Substitutions in a nanobody against a SUKH-3 immunity protein

An arginine on a helix was the landmark of this site on the SUKH-3 immunity protein from Thermomonosporaceae, its long, charged side chain standing among much smaller neighbours. All structures and binding effects here were computed, and experiments might tell a different story.

Target sequence: MTPDSRARLDALGTVLRAHGFTAWMTPEGLHVENPDAAGCCTPHPCVVLLAEARGDDGGRLWYVTSYREPLAEADRVTDAVMAVRSLLGGAGVSV

Starting nanobody: QVQLVESGGGLVQAGGSLRLSCTASGRTFSDYVVAWFRQAPGKEREFLATVNWLTGITYYMDSVKGRFTISRDKGKNTVYLQMDSLKPEDTAVYYCTASESGYNNYDYWGQGTQVTVSS

Computed backbone of the complex, before any changes:
Amino acid sequence: MTPDSRARLDALGTVLRAHGFTAWMTPEGLHVENPDAAGCCTPHPCVVLLAEARGDDGGRLWYVTSYREPLAEADRVTDAVMAVRSLLGGAGVSV
Amino acid sequence: QVQLVESGGGLVQAGGSLRLSCTASGRTFSDYVVAWFRQAPGKEREFLATVNWLTGITYYMDSVKGRFTISRDKGKNTVYLQMDSLKPEDTAVYYCTASESGYNNYDYWGQGTQVTVSS
């Protein structure tokens, strides 16, 4: 994991926690969990996120899932938060 | 444990500038992500900017990019938010947060400092 990828995941983790998600770094990437929702096969819905350069268009970093589905450009952290809400449901109180 | 103290808030006229400070005590910043948020009355807390303490890498929300600058002074164990071209919409309580980079799911929050921008 590059220093820039690590820094972008740490920043995303900070913003996700402020929105009520549980988020922490693991060797596999940024683990994110919605503590306010019930999971289907786990206690809570969860995902592992990476920050990776995508395409050859200047190597811009994207937040992606561990199975490489793109969520948002790493420069667009609020778009990434909205994508996580779409995957895992809203966390905390509404709004 | 880390305690964060914000300072530098106050009343300022539209178009003016303020510099907020966030100083850690108890431990020095080391491998931390430091962020600024703000919250206006009746609104959700809004993320503004981050700086990685070790690398100096910054990120800004579009709403403040070009007007606000986050920076750090390692000698003073302090992160700043320089706010220029202030607008009445910037009126809020401003919070500094810090989390240790790596395996850490806890954020330290300061008590906040009030910024009031009058027209």

Numbering ran sequentially along each chain, without an antibody scheme. At the start that arginine, target Arg17, formed a salt bridge with binder Asp107 and a hydrogen bond with binder Ser99. The nanobody's framework residues Phe37, Phe47 and Met61 together covered target Thr14, Val15, Ala18 and Val77. Each mutant was built on and compared with the working design, the best sequence up to that point.

1. Tyr59Gly, Thr97Asp and Tyr103Gly on the binder sent predicted binding sharply down. In CDR2, Tyr59 had rested against target Arg8, Asp75 and Val77 and hydrogen-bonded to the Asp75 backbone, whereas glycine held no lasting contact. In CDR3, Asp97 pressed against target Thr14 and position 103 stayed peripheral. The missing ring at 59 was a plausible cause, though not an isolated one.

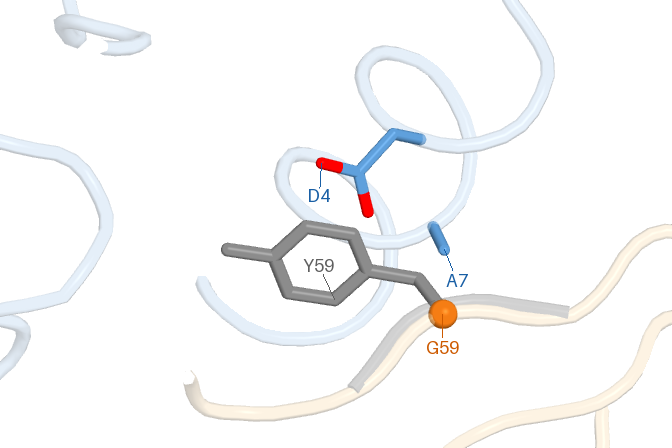
Tyr59Gly near target Asp4 and Ala7, with the old binder laid onto the new pose (old side chain gray, new orange, target residues blue). Only one of the repeated predictions is pictured each time, with dashes for its possible hydrogen bonds; the text follows the consensus of the predictions, so the two can differ.

2. Where Ala35Pro was made, computed affinity dropped. This CDR1 alanine had only grazed target Thr14, and proline sat more firmly against it. That contact did not explain the loss; proline may have strained the backbone.

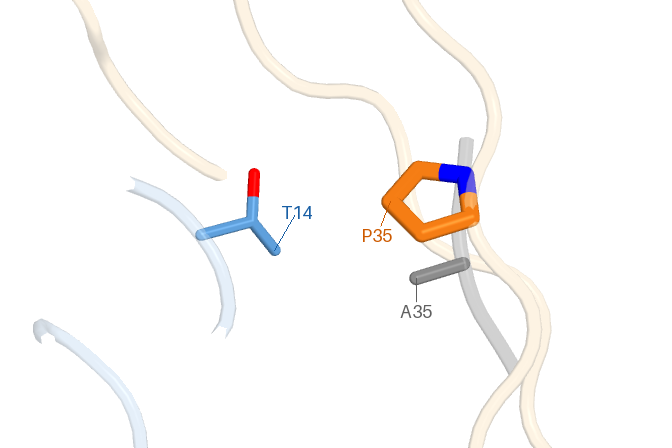
Ala35Pro beside target Thr14.

3. With Asn52Trp, Asn104Ser and Asp107Asn, predicted affinity fell. Trp52 in CDR2 reached target Ala7, while Ser104 and Asn107 in CDR3 hydrogen-bonded to target Arg17. Asn107 also engaged target Thr14, which binder Phe37 released. The salt bridge to Arg17 was gone, and the new contacts perhaps failed to repay these losses.

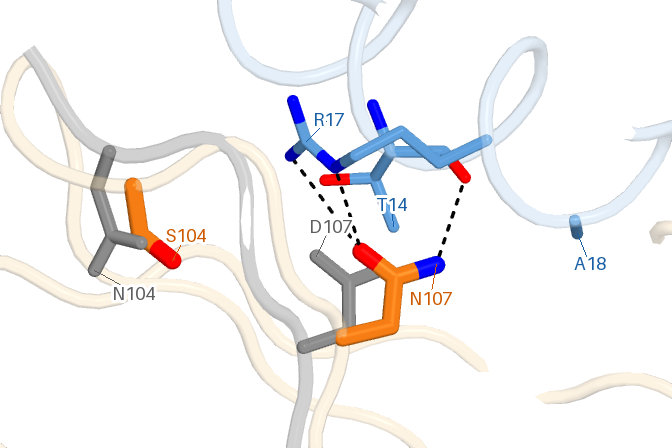
Asp107Asn and Asn104Ser with target Thr14, Arg17 and Ala18.

4. Tyr59Trp, Ser101Tyr and Asn104Tyr, set against the working design, left it with a large predicted advantage. The mutant could not be placed reliably on the target. All three side chains had grown, including the CDR3 serine that had hydrogen-bonded to target Asp10, so crowding was possible.

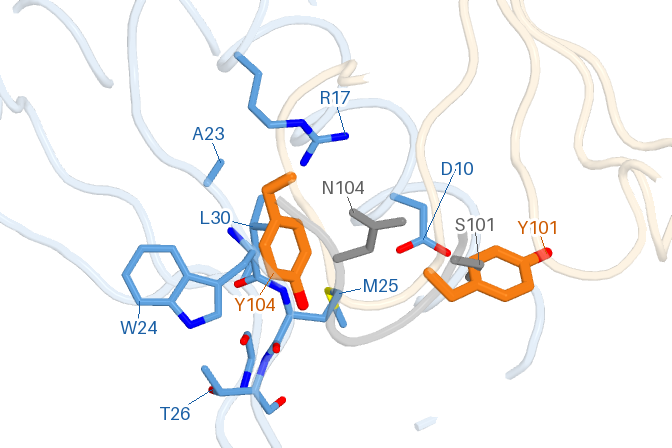
Asn104Tyr and Ser101Tyr laid onto the earlier pose, near target Asp10, Arg17 and Trp24.

5. With Tyr103Leu, the binder was expected to bind about as tightly. Tyrosine had skimmed target Met25, and leucine skimmed both Trp24 and Met25, suggesting that this ring contributed little. Binder Tyr59 lost its contacts with target Asp75 at no apparent cost.

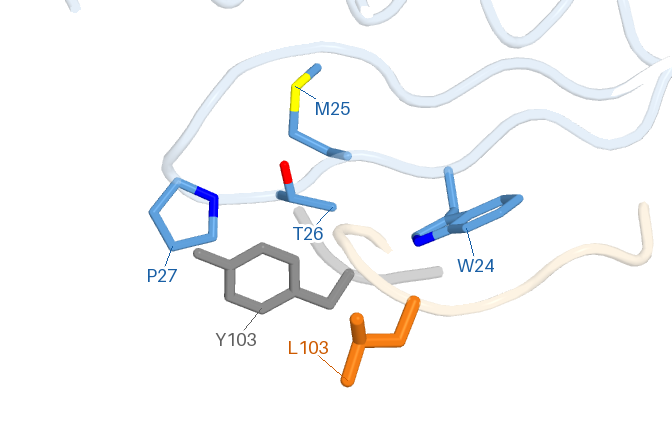
Tyr103Leu near target Trp24 and Met25.

6. Val33Ile, Ile57Phe and Asn105Gln brought modelled binding down. Ile33 in CDR1 stayed against target Asp10, Phe57 in CDR2 extended from target Ala7 to Pro3 and Asp4, and Gln105 in CDR3 settled onto target Arg17 and Trp24. The broader contact offered no explanation for the decline.

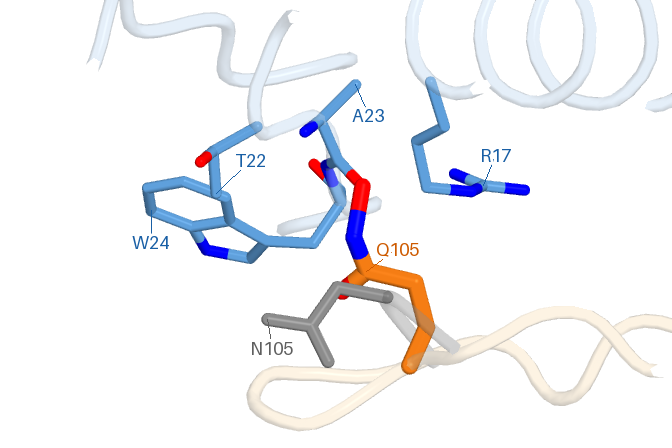
Asn105Gln with target Arg17, Thr22 and Trp24.

7. Where Tyr103Gln was introduced, predicted affinity was essentially preserved. Glutamine merely brushed target Trp24, and binder Tyr59 again let go of target Asp75. Aromatic, aliphatic and polar side chains had now scarcely differed at 103, as would suit a position on the rim.

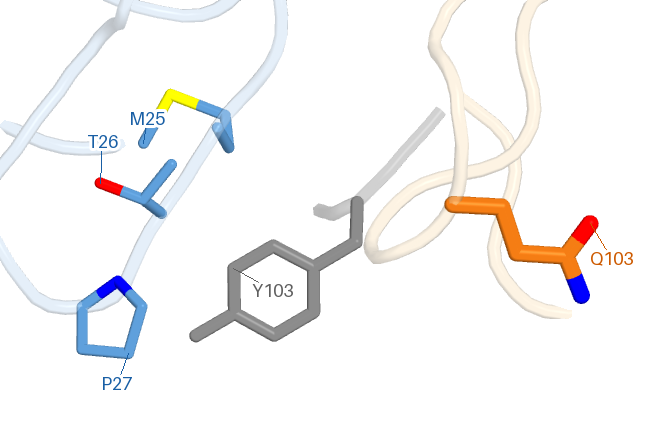
Tyr103Gln near target Met25, Thr26 and Pro27.

8. With Asn52Tyr, computed affinity fell steeply. The asparagine had made only glancing contact with target Asp10, yet the mutant had no dependable binding pose. There may have been too little room for a rigid phenol between CDR2 and the helix.

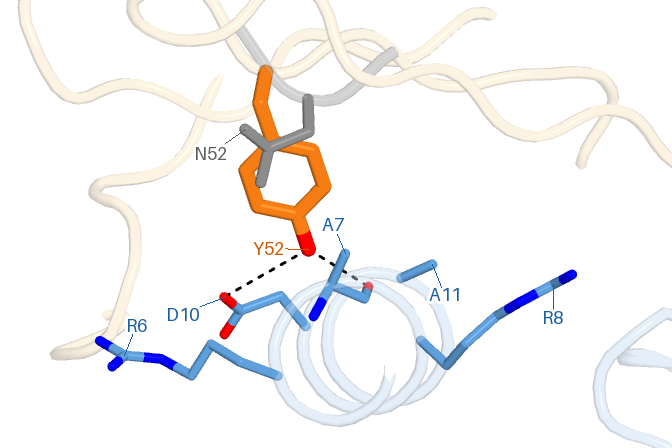
Asn52Tyr near target Ala7, Asp10 and Ala11.

9. Between Tyr59Ser and the working design, predicted binding strongly favored the latter. Serine hydrogen-bonded to target Arg8 but gave up the ring's packing against Arg8, Asp75 and Val77. A new contact between binder Trp109 and target Ala18 did not rescue it. This single substitution suggested that a hydroxyl could not stand in for the ring's broad surface.

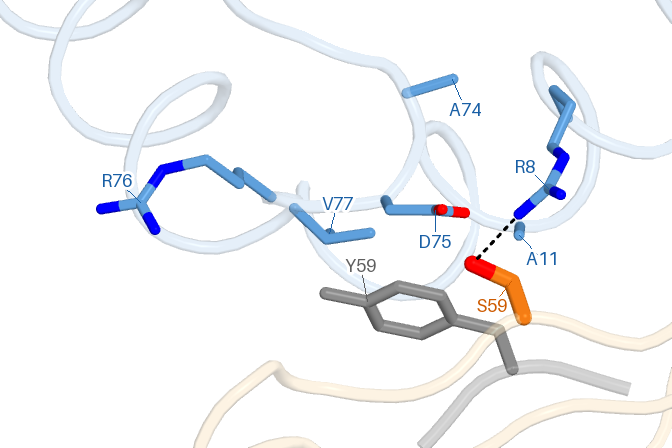
Tyr59Ser with target Arg8, Asp75 and Val77.

10. With Tyr59Ala, Gly102Glu and Asp107Tyr, the binder was expected to bind less tightly. Ala59 retained only target Arg8, and Tyr107 lay against target Arg17 without a salt bridge. Binder Glu102 and Lys65 paired with target Arg6 and Asp75 respectively, although binder Asp62 also brought a like charge near Asp75. The new ion pairs apparently did not cover the losses.

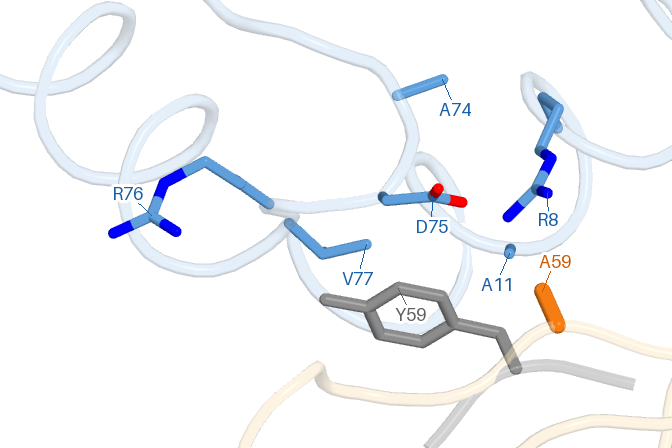
Tyr59Ala with target Arg8, Asp75 and Val77.

11. Asn52Ala, Asn104Gln and Asn105Tyr took predicted binding down. Positions 52 and 104 lost their faint contacts, while Tyr105 leaned on target Arg17, Trp24 and Met25. The asparagines may have helped shape their loops, but the contacts singled out no cause.

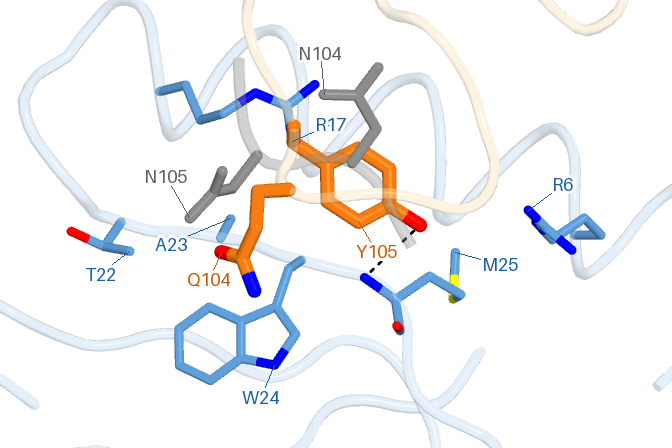
Asn105Tyr and Asn104Gln near target Arg17, Trp24 and Met25.

12. Where Ser99Gln, Ser101Asp and Tyr103Leu were made, modelled affinity climbed, and this CDR3 mutant became the working design. Gln99 kept the hydrogen bond to target Arg17, lay along that side chain and reached the backbone of target Ala23 with another hydrogen bond. Asp101 lost serine's bond to target Asp10, and Leu103 stayed marginal. The pose shifted, with binder Asn52 now bonding to Asp10 and binder Tyr59 leaving target Asp75. Glutamine's reach was an attractive explanation, but the three effects could not be separated here.

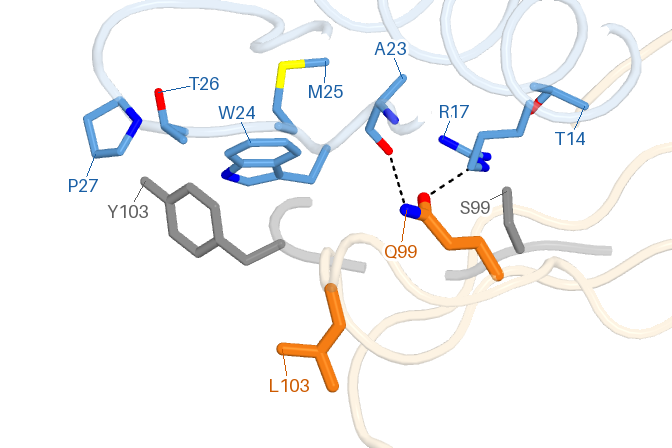
Ser99Gln and Tyr103Leu with target Arg17, Ala23 and Trp24.

13. With Ile57Phe, Gln99Arg and Asn104Asp, predicted affinity plunged. Ile57 had touched target Pro3 and Ala7, and Asn104 target Thr22 and Trp24, but no trustworthy pose remained for comparison. Repulsion between binder Arg99 and target Arg17 was one possible reason.

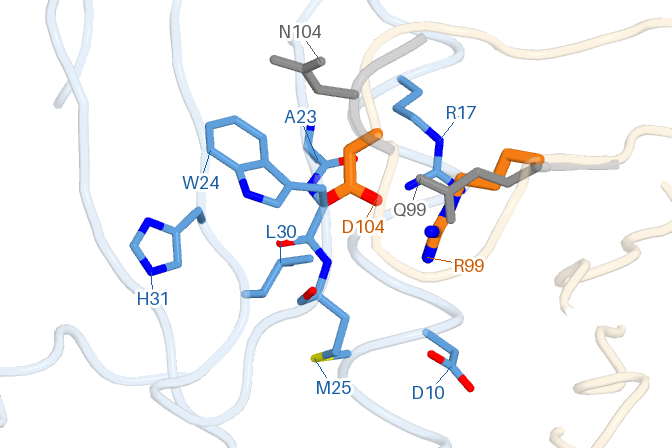
Asn104Asp and Gln99Arg laid onto the earlier pose, near target Arg17, Ala23 and Trp24.

14. Thr50Asn ceded a wide advantage in computed binding to the working design. The CDR2 threonine had nestled against target Ala11 and Thr14, whereas asparagine found no stable partner. The binder moved, and its Asn52 lost the bond to target Asp10. Threonine's compact, methyl-bearing shape probably suited this helix face better than an amide.

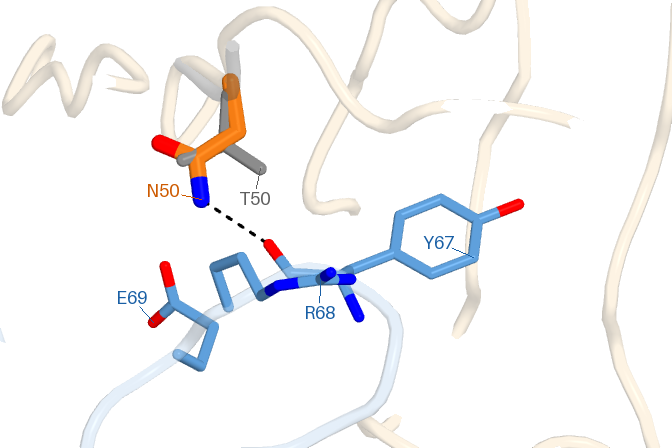
Thr50Asn near target Tyr67, Arg68 and Glu69, with the old binder laid onto the new pose.

15. With Gln99Ser, the binder was expected to hold less tightly. Serine still hydrogen-bonded to target Arg17 but neither lay against it nor reached target Ala23. A new salt bridge from binder Asp101 to target Arg6 did not compensate. This reversion isolated Gln99 as a contributor, presumably through its length.

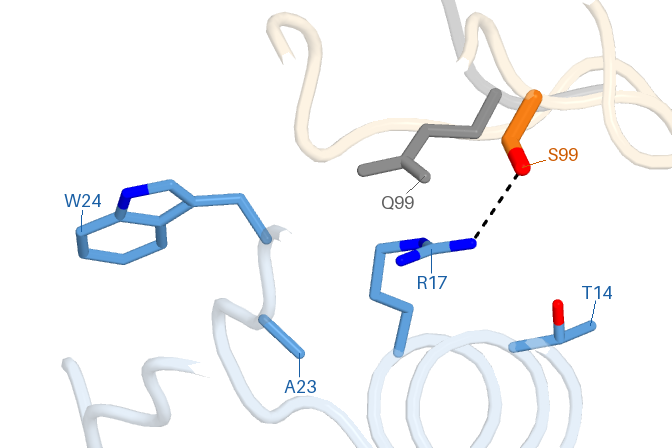
Gln99Ser with target Arg17 and Ala23.

16. Tyr59Arg, Asn104Val and Asn105Asp drove predicted binding far down. In the working design, Tyr59 covered target Ala7, Arg8, Ala11 and Val77 and hydrogen-bonded to the Ala74 backbone. The mutant yielded no credible pose, so repulsion from target Arg8 remained a guess, and the two CDR3 substitutions could have shared the blame.

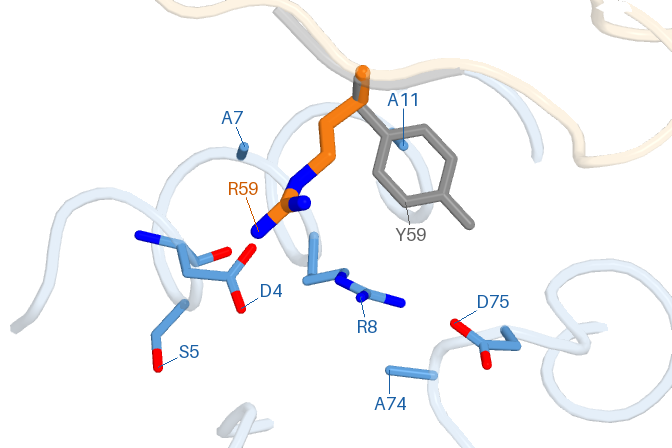
Tyr59Arg laid onto the earlier pose, near target Ala7, Arg8 and Ala11.

17. Where Asn104Asp was made alone, computed affinity held about level. Aspartate kept target Trp24 but lost Thr22. Binder Asp101 gained a salt bridge to target Arg6 while approaching the like charge of target Asp10, effects that may have cancelled. The substitution was not kept.

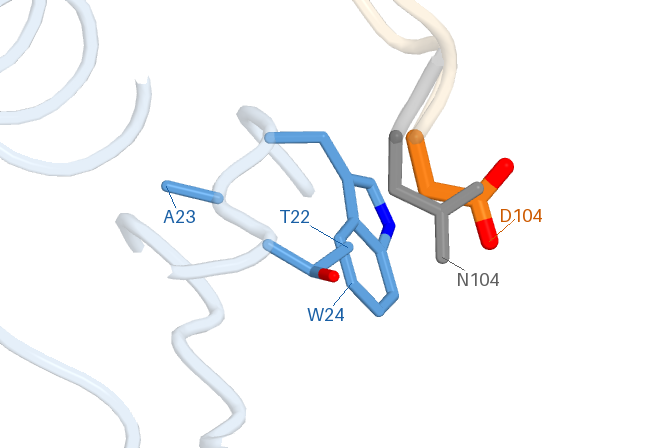
Asn104Asp beside target Thr22, Ala23 and Trp24.

18. With Tyr59Phe, predicted affinity rose, and the substitution joined the working design. The ring still covered target Ala7, Arg8, Ala11 and Val77. The hydrogen bond to target Ala74 disappeared, as did that between binder Asn52 and target Asp10. This largely nonpolar patch seemingly preferred a bare ring, perhaps because stripping water from the hydroxyl had cost more than its bond returned.

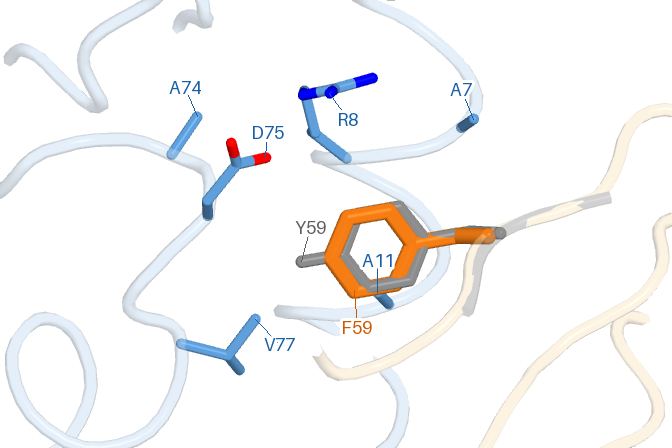
Tyr59Phe with target Ala7, Arg8, Ala11 and Val77.

19. Val33Lys, compared with the working design, was at a heavy predicted disadvantage. Lysine preserved valine's contact with target Asp10 and added a salt bridge, but placed its charge near target Arg6. Binder Gln99 also stopped packing against target Arg17. Repulsion and the disturbed fit probably outweighed the ion pair.

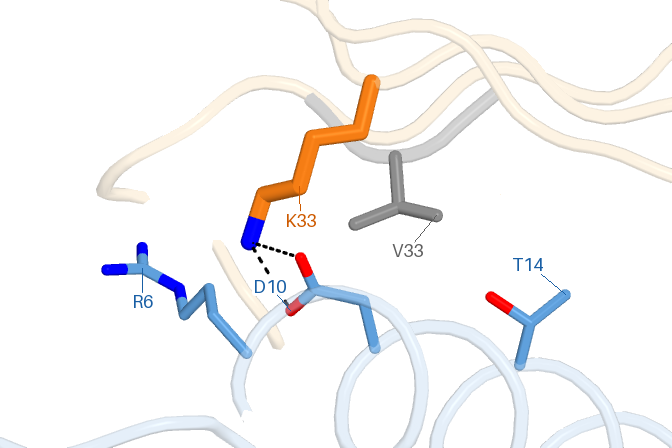
Val33Lys with target Arg6, Asp10 and Thr14.

The best design overall was mutant 18, which carried Tyr59Phe, Ser99Gln, Ser101Asp and Tyr103Leu. It was predicted to bind far better than the starting nanobody, with a confidently modelled interface.

Final sequence: QVQLVESGGGLVQAGGSLRLSCTASGRTFSDYVVAWFRQAPGKEREFLATVNWLTGITFYMDSVKGRFTISRDKGKNTVYLQMDSLKPEDTAVYYCTAQEDGLNNYDYWGQGTQVTVSS

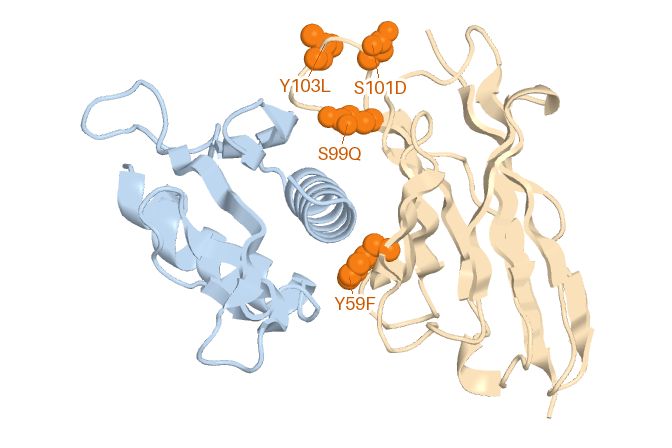
The final complex, with the target pale blue, the binder pale orange and side chains that differ from the start as orange spheres.

The predictions favored a binder that fitted closely along the target helix and held target Arg17 through CDR3. That meant a long, neutral glutamine at binder position 99 lying against the arginine, and an aspartate at 107 pairing with its charge, although Asp107 was only ever replaced alongside other residues. In CDR2 they favored phenylalanine at 59 over target Ala7, Arg8, Ala11 and Val77, and a compact threonine at 50 against target Ala11. Binder Val33 and Ile57, with the untested framework residues Phe37, Phe47 and Met61, completed the nonpolar surface. Binder Asn104 and Asn105 met the target strand at Trp24 and Thr22, while position 103 was permissive.

The single substitutions that the predictions disfavored were serine at 59 or 99, asparagine at 50, tyrosine at 52, proline at 35 and lysine at 33. Extra bulk or a new salt bridge was no assurance of better predicted binding, especially where existing packing was lost or a positive charge approached one of the target's arginines.